Our target is a 4-oxalocrotonate tautomerase-like domain-containing protein from Pseudomonadota.

Here is its sequence: MPIIVCNTRAGLDVDIKRKIAKAITIAVNETIKSPLEIISVVFNDLASESSYVGGEPGADTLIMCNIRAGRSDDAKLTLVKKVSAIFSDYAGISEDRIETGLLEFNPKFIIRGGRQLPDPPYA

And here is the starting nanobody: AVQLQASGGGFVQPGGSLRLSCAASGFKFSLYTMGWFRQAPGKEREFVSAIEGVLGETYYADSVKGRFTISRDNSKNTVYLQMNSLRAEDTATYYCAASLRLHFTAGAYDYWGQGTQVTVSS

This is the structural model for those sequences.
């Protein structure tokens, strides 16, 4: 963890996904100081019938930034703003069609490699 | 407080070179796209060049491609514009700007420097 989940109907090709994943990984490292090797970026390609906004079919991209608790509000706000910007810039999608949120997890309840994660670096 | 301080302007003959610098503070420089814009008297502020913060990709207006080179040094929070083969039409005040987004219009940039004058004349 961190784990950044991108749910999108944009139909991105592999080259664009690779650029987005690399840019998000660097931005997460720079913003909240997580080691690069534990930052995951996941793409869920949605079928046209698999996304709805206001009860109607929609083309929105929905991004969830899953992180350990313990960072400042400023670092968290900076992270979600930059993740949204990265996706918009490389995917060519207006930010009006992107929603980016953040969810914090207690580090005690995260297992990686069979071990609990420590408290995160301050940021 | 956000500060962008452009320097390195001056007088130069056609065909000459100048290197502009823009020192930044008050924001997380490595995350920001840095841009150079210019404005000649009686004209609108126009895009010159940008360098993206995270992946470092570079962009140039057609009028400067092959003559100007943008670069950045994240350890010094500084962006540079190397201007070679200068022409009279390059005469303008040059401004540095910063944004989280990659953009090619002045209205999209959040922070601005005061500018530095470049004059290309015989």
């Amino acid at each position: 963890m961190p784990i950044i989940v991108c749910n999108t109907r944009a139909g991105l090709d592999v080259d664009i996904k690779r650029k987005i994943a690399k840019a998000i990984t660097i931005a997460v490292n720079e913003t909240i100081k997580s080691p690069l090797e534990i930052i995951s970026v996941v793409f869920n390609d949605l079928a046209s019938e698999s996304s709805y906004v206001g009860g109607e079919p929609g083309a929105d991209t929905l991004i969830m930034c899953n992180i350990r608790a313990g960072r400042s509000d400023d670092a968290k706000l900076t992270l979600v703003k930059k993740v949204s910007a990265i996706f918009s810039d490389y995917a060519g999608i207006s930010e009006d069609r992107i929603e980016t949120g953040l969810l914090e997890f207690n580090p005690k309840f995260i297992i990686r490699g069979g071990r609990q994660l420590p408290d995160p670096p301050y940021a | 407080a956000v500060q962008l301080q452009a320097s390195g302007g001056g007088f130069v003959q056609p065909g000459g070179s100048l290197r502009l610098s823009c020192a930044a503070s008050g924001f997380k420089f490595s995350l920001y796209t840095m841009g150079w814009f210019r404005q000649a008297p009686g004209k609108e502020r126009e895009f010159v060049s940008a360098i993206e913060g995270v992946l470092g990709e570079t962009y140039y207006a057609d009028s400067v491609k092959g003559r100007f080179t943008i670069s950045r040094d994240n350890s010094k929070n500084t962006v540079y514009l190397q201007m070679n083969s200068l022409r009279a039409e390059d005469t303008a005040t040059y401004y540095c700007a910063a944004s989280l987004r990659l953009h090619f219009t002045a209205g999209a940039y959040d922070y601005w420097g005061q500018g530095t004058q470049v004059t290309v004349s015989s």

The structures I describe are predicted, and every change in binding is computed from them rather than measured.

The first variant, numbering straight along each chain, swaps glutamate 52 to tyrosine and glutamate 57 to leucine in the nanobody's CDR2. In the prediction, this appears severely detrimental to binding. At the start, Glu52 forms a salt bridge with the target's Lys82 and a hydrogen bond with its Tyr90, while Glu57 pairs with its Lys19. The variant cannot be placed reliably, perhaps because both charges are gone, perhaps because tyrosine is too bulky.

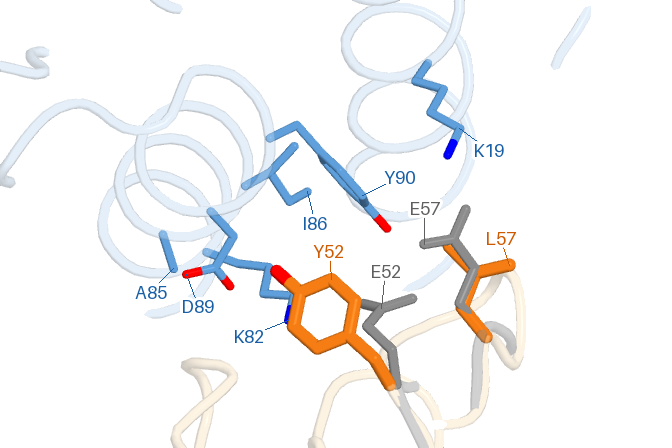
Glutamate 52 to tyrosine and glutamate 57 to leucine are overlaid on the earlier pose, with old side chains gray, new ones orange, and target residues, including Lys19, Lys82 and Tyr90, blue. In every panel, a dashed line is a polar contact in that particular model; the text follows the consensus of the predictions, so the two can differ.

Next come glutamate 52 to aspartate and leucine 55 to arginine, also in CDR2. Against the target, this form is predicted to perform far worse than the start. Leu55 normally rests against the target's Lys22, Ala23 and Tyr90, and now no convincing complex emerges. Arginine may be repelled by that lysine, or the shorter aspartate may miss Glu52's partners.

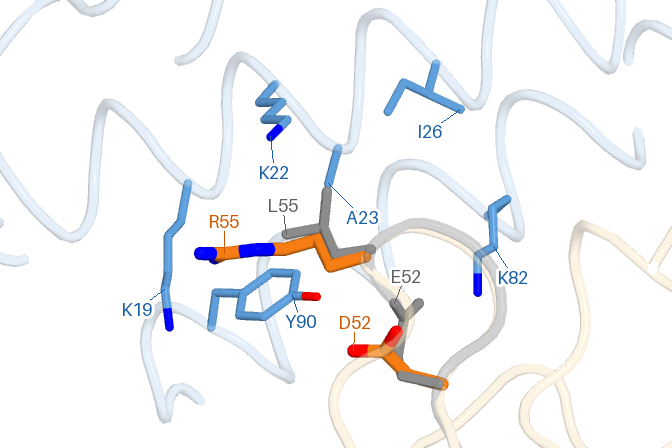
Leucine 55 to arginine and glutamate 52 to aspartate are overlaid on the earlier pose near target Lys22, Ala23, Lys82 and Tyr90.

Should we swap lysine 28 to isoleucine in CDR1 and leucine 100 to valine in CDR3, predicted recognition deteriorates sharply. Lys28 sits near a like charge, the target's Lys33, and Leu100 hydrogen-bonds through the backbone to the target's Lys82. Those contacts don't explain the loss, and the variant gives no dependable structure to inspect. We keep the starting design.

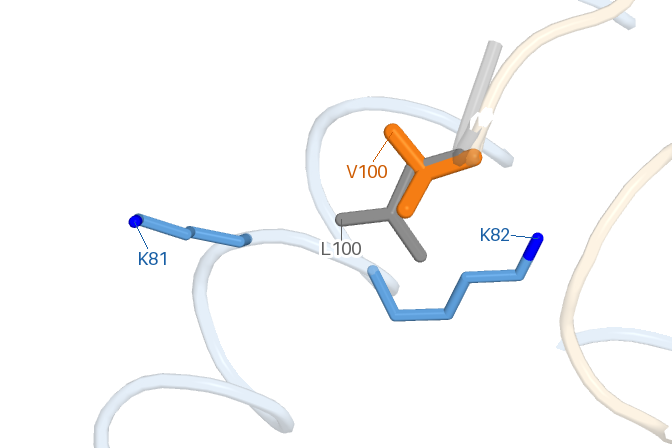
Leucine 100 to valine is shown beside target Lys81 and Lys82.

Now take leucine 102 to isoleucine, in CDR3. My expectation from the calculation is that it greatly strengthens binding. The backbone hydrogen bond to the target's Asp89 stays, and isoleucine also presses against that aspartate and neighboring Tyr90. Elsewhere, the nanobody's Leu55 gains contact with target Lys19. Leucine and isoleucine are isomers, so I infer that shape matters, with branching nearer the backbone fitting this helix better. This becomes the best design so far.

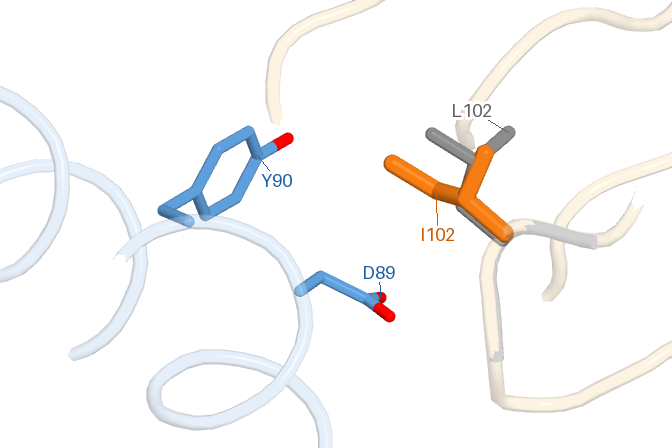
Leucine 102 to isoleucine is shown with target Asp89 and Tyr90.

Swapping isoleucine 102 to leucine together with histidine 103 to arginine, next door, appears detrimental to predicted binding. His103 has no stable partner, whereas arginine forms a salt bridge with the target's Asp89. Leu102 keeps its contacts with that aspartate but loses target Tyr90. Apparently the new charge pair cannot make up for the lost packing, and we keep neither swap.

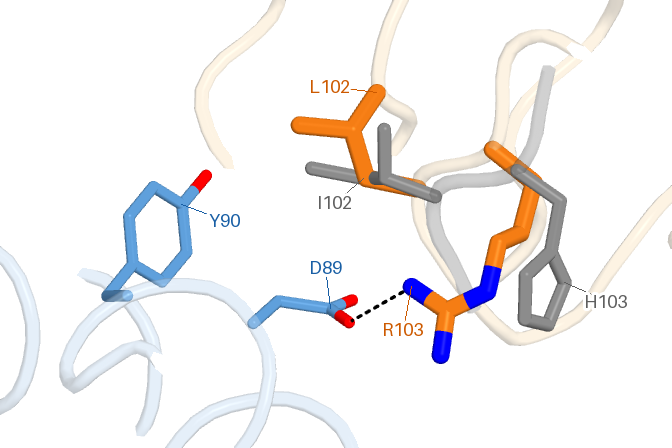
Isoleucine 102 to leucine and histidine 103 to arginine are shown with target Asp89 and Tyr90.

Consider valine 54 to leucine in CDR2, with leucine 100 to tryptophan in CDR3. This form is modelled to perform better against the target than the best design so far. Valine touches the target's Ala23 and Ile26, and leucine extends that nonpolar contact to Ala27 and Ile86. Tryptophan keeps the backbone bond to target Lys82 and lies against both it and Lys81, whose long hydrocarbon stems can suit an aromatic ring. Meanwhile, the nanobody's Glu52 loses its salt bridge. Either swap could supply the gain, and both go forward.

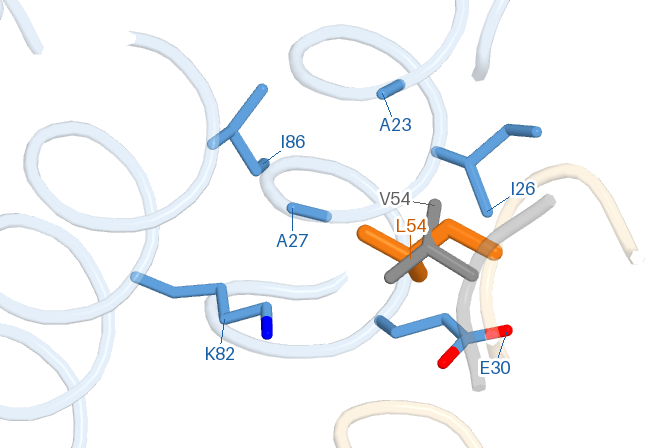
Valine 54 to leucine is shown among target Ala23, Ile26, Ala27 and Ile86.

If we swap glutamate 57 to aspartate, recognition is predicted to continue essentially unaltered. The shorter acid still pairs with the target's Lys19, though it no longer nestles against it, and the nanobody's Glu52 loses its hydrogen bond to target Tyr90. Those lost contacts seem to matter little. The best design so far stays as it is.

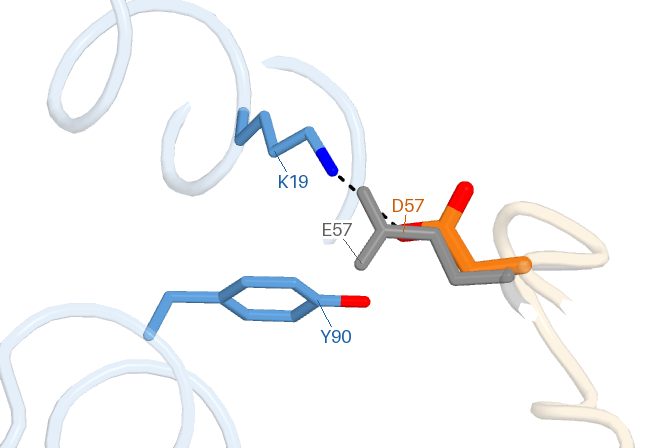
Glutamate 57 to aspartate is shown with target Lys19 and Tyr90.

What about isoleucine 102 to leucine on its own? My guess, following the computation, is that it weakens binding. Leucine again holds on to the target's Asp89 and lets go of its Tyr90. With nothing else swapped, this supports the idea that reaching the tyrosine is what makes isoleucine useful. Ile102 stays.

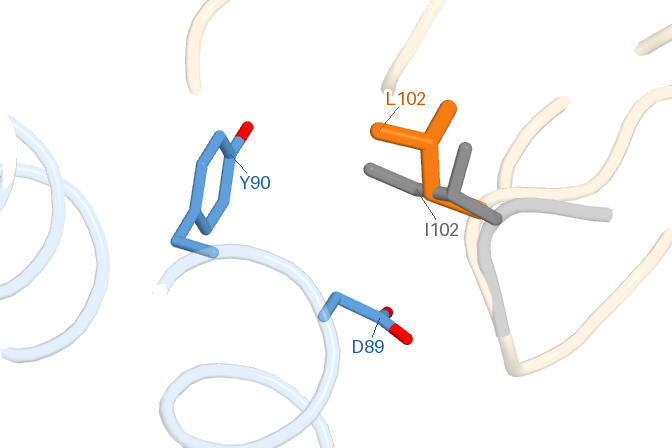
Isoleucine 102 to leucine is shown against target Asp89 and Tyr90.

Combining lysine 28 to isoleucine with leucine 54 to valine appears inconsequential for predicted binding. Lys28 has no lasting contact in this design, and isoleucine only grazes the target's Thr78. Valine gives up target Ala27 and Ile86. Either leucine's extra reach is worth little, or the swaps offset each other. Neither is carried forward.

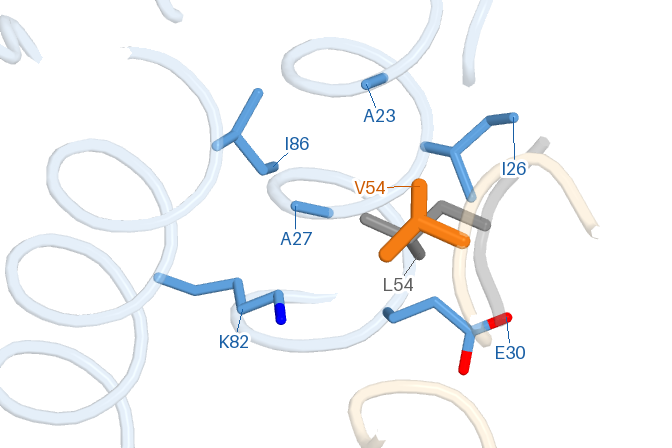
Leucine 54 to valine is shown among target Ala23, Ile26, Ala27 and Ile86.

Back in CDR3, we swap tryptophan 100 to glutamate and arginine 101 to valine. Against the target, this form is computed to do far worse than the best design so far. Arg101 ordinarily lies along the target's Ala85, Asp89 and Glu95, forms salt bridges with both acids, and hydrogen-bonds to its Ser88. Valine cannot supply those polar interactions, and glutamate lacks tryptophan's broad ring. Either loss could explain why the variant finds no clear placement.

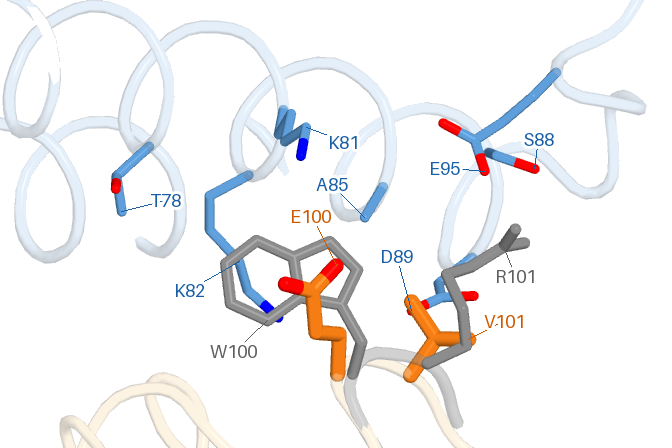
Arginine 101 to valine and tryptophan 100 to glutamate are overlaid on the earlier pose near target Lys81, Lys82, Ser88, Asp89 and Glu95.

Should we swap leucine 31 to glutamine in CDR1 and leucine 55 to tyrosine in CDR2, recognition is expected to deteriorate badly. Leu31 sits against the target's Thr31 and Lys82, with a backbone hydrogen bond to the latter. Leu55 fits among its Lys19, Lys22, Ala23 and Tyr90. Without a trustworthy structure for the variant, I can only suggest that glutamine is too polar or tyrosine too large.

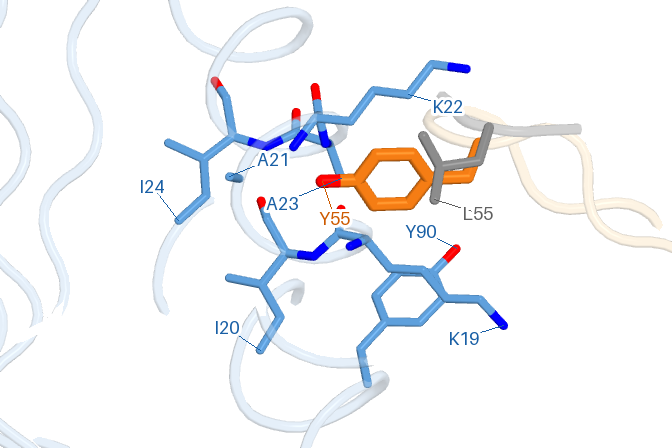
Leucine 55 to tyrosine is overlaid on the earlier pose near target Lys19, Lys22, Ala23 and Tyr90.

For leucine 54 to glutamate, my reading of the prediction is that binding weakens greatly. No reliable arrangement comes out, but leucine's partners suggest why. The target's Ala23, Ile26, Ala27 and Ile86 are all nonpolar, so a carboxylate there would probably shed water and get little in return.

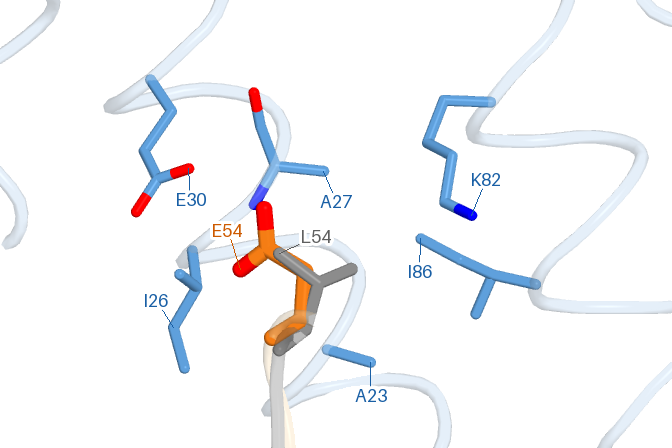
Leucine 54 to glutamate is overlaid on the earlier pose among target Ala23, Ile26, Ala27 and Ile86.

Serine 30 to asparagine in CDR1, paired with leucine 54 to asparagine, appears highly detrimental to modelled binding. Ser30 hydrogen-bonds to the target's Glu30, and a larger side chain might disturb that. Asn54 would bring a polar amide onto the nonpolar patch. The variant's position is uncertain, and I can't divide the blame.

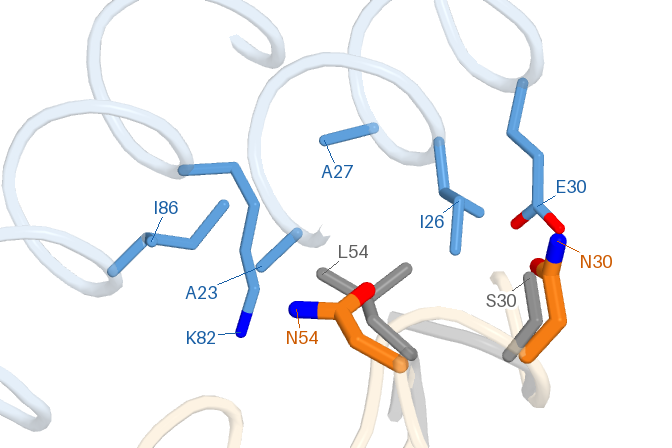
Leucine 54 to asparagine and serine 30 to asparagine are overlaid on the earlier pose near target Ala23, Ile26, Glu30 and Ile86.

Now we swap leucine 54 to isoleucine and tryptophan 100 to glycine. This form's predicted performance against the target falls far below the best design so far. Isoleucine retains target Ala23, Ile26 and Ile86 but misses Ala27. Glycine preserves the backbone bond to target Lys82, but has no side chain to lay against it or Lys81. Lost packing and a floppier CDR3 are plausible causes, though neither swap is tested alone.

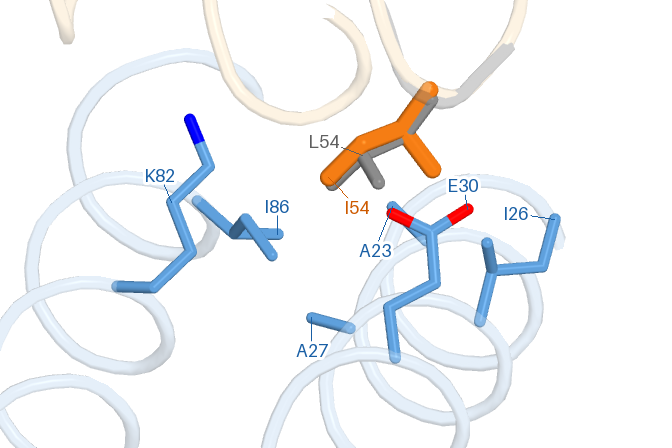
Leucine 54 to isoleucine is shown among target Ala23, Ile26, Ala27 and Ile86.

If we swap isoleucine 102 to valine, computed recognition deteriorates steeply. Valine keeps the branching but is a carbon shorter, so it may not fill the space against the target's Asp89 and Tyr90. That is a large effect for so small a change, and there is no secure structure in which to check my explanation.

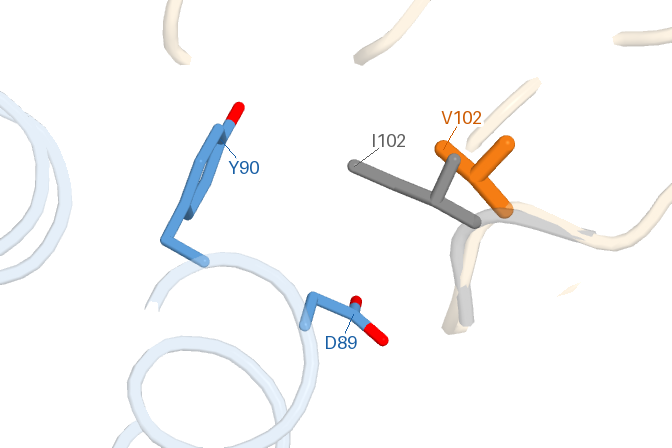
Isoleucine 102 to valine is overlaid on the earlier pose beside target Asp89 and Tyr90.

Take leucine 31 to aspartate with isoleucine 102 to threonine. Going by the calculation, I expect much weaker binding. Both swaps replace a hydrophobic side chain with a smaller, polar one, and the complex becomes uncertain. Packing may suffer at the target's Thr31 and Lys82, at its Asp89 and Tyr90, or in both places.

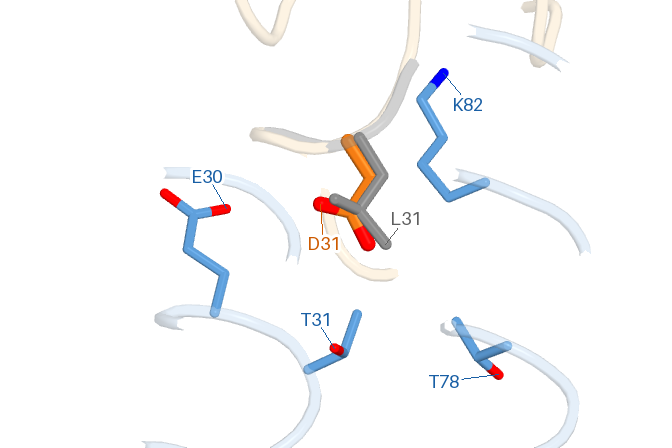
Leucine 31 to aspartate is overlaid on the earlier pose near target Glu30, Thr31, Thr78 and Lys82.

Still working from the design with Leu54, Trp100 and Ile102, we swap glutamate 52 to isoleucine and glutamate 57 to aspartate. The pair appears beneficial to predicted binding. Ile52 merely brushes the target's Tyr90, where glutamate makes a hydrogen bond, and Asp57 has no lasting hold on target Lys19. Elsewhere, the nanobody's Lys28 gains contact with target Thr78. These contacts hardly explain the improvement. Because the aspartate swap alone changes little, the gain seems to depend on Ile52, perhaps because it removes a charge that has already lost its salt bridge. We keep both swaps.

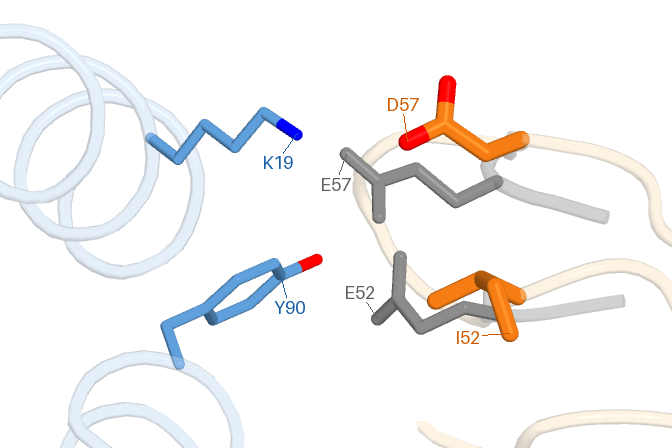
Glutamate 57 to aspartate and glutamate 52 to isoleucine are shown with target Lys19 and Tyr90.

That gives us the best design overall, carrying Ile52, Leu54, Asp57, Trp100 and Ile102. Its interface is modelled with confidence, and its predicted binding is far better than the start's.

Here is its sequence: AVQLQASGGGFVQPGGSLRLSCAASGFKFSLYTMGWFRQAPGKEREFVSAIIGLLGDTYYADSVKGRFTISRDNSKNTVYLQMNSLRAEDTATYYCAASWRIHFTAGAYDYWGQGTQVTVSS

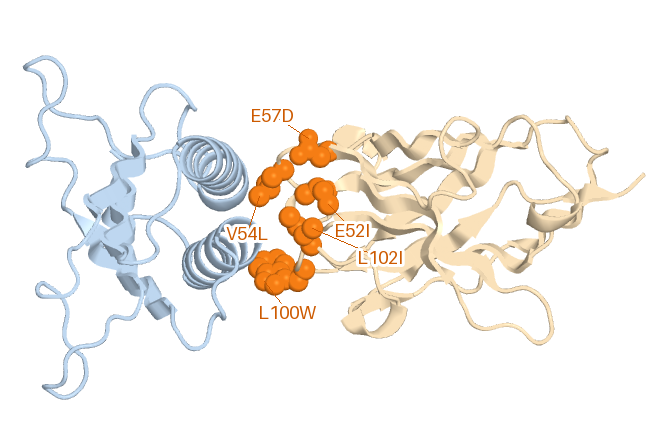
The whole final complex is shown with the target pale blue, the nanobody pale orange, and side chains that differ from the start as orange spheres.

So what does this target want from a binder? In CDR3, the predictions favor isoleucine at 102, against the target's Asp89 and Tyr90. That is the clearest preference, since even leucine and valine fall short. Beside it, the favored design has a broad aromatic, Trp100, over target Lys81, Lys82 and Ala85, and a positive Arg101 reaching target Asp89 and Glu95, although the evidence for both comes from paired swaps.

In CDR2, the predictions favor a nonpolar side chain at 54, leucine or possibly valine, for the patch around target Ala23 and Ile26. They also support keeping leucine at 55 and, in the final setting, isoleucine at 52, while either acid seems acceptable at 57. CDR1 completes the modelled interface, with Leu31 against target Thr31 and Lys82, Ser30 bonded to target Glu30, and Lys28 now paired with target Asp74.

The predictions argue against a negative charge at 54 and a shorter side chain at 102. Less directly, they warn against polar residues at 31, bulky or positive ones at 55, and trimming 100 or 101. On the whole, they favor close nonpolar packing on the target's helices alongside Arg101's salt bridges, and give little reason to trade that packing for another charge pair.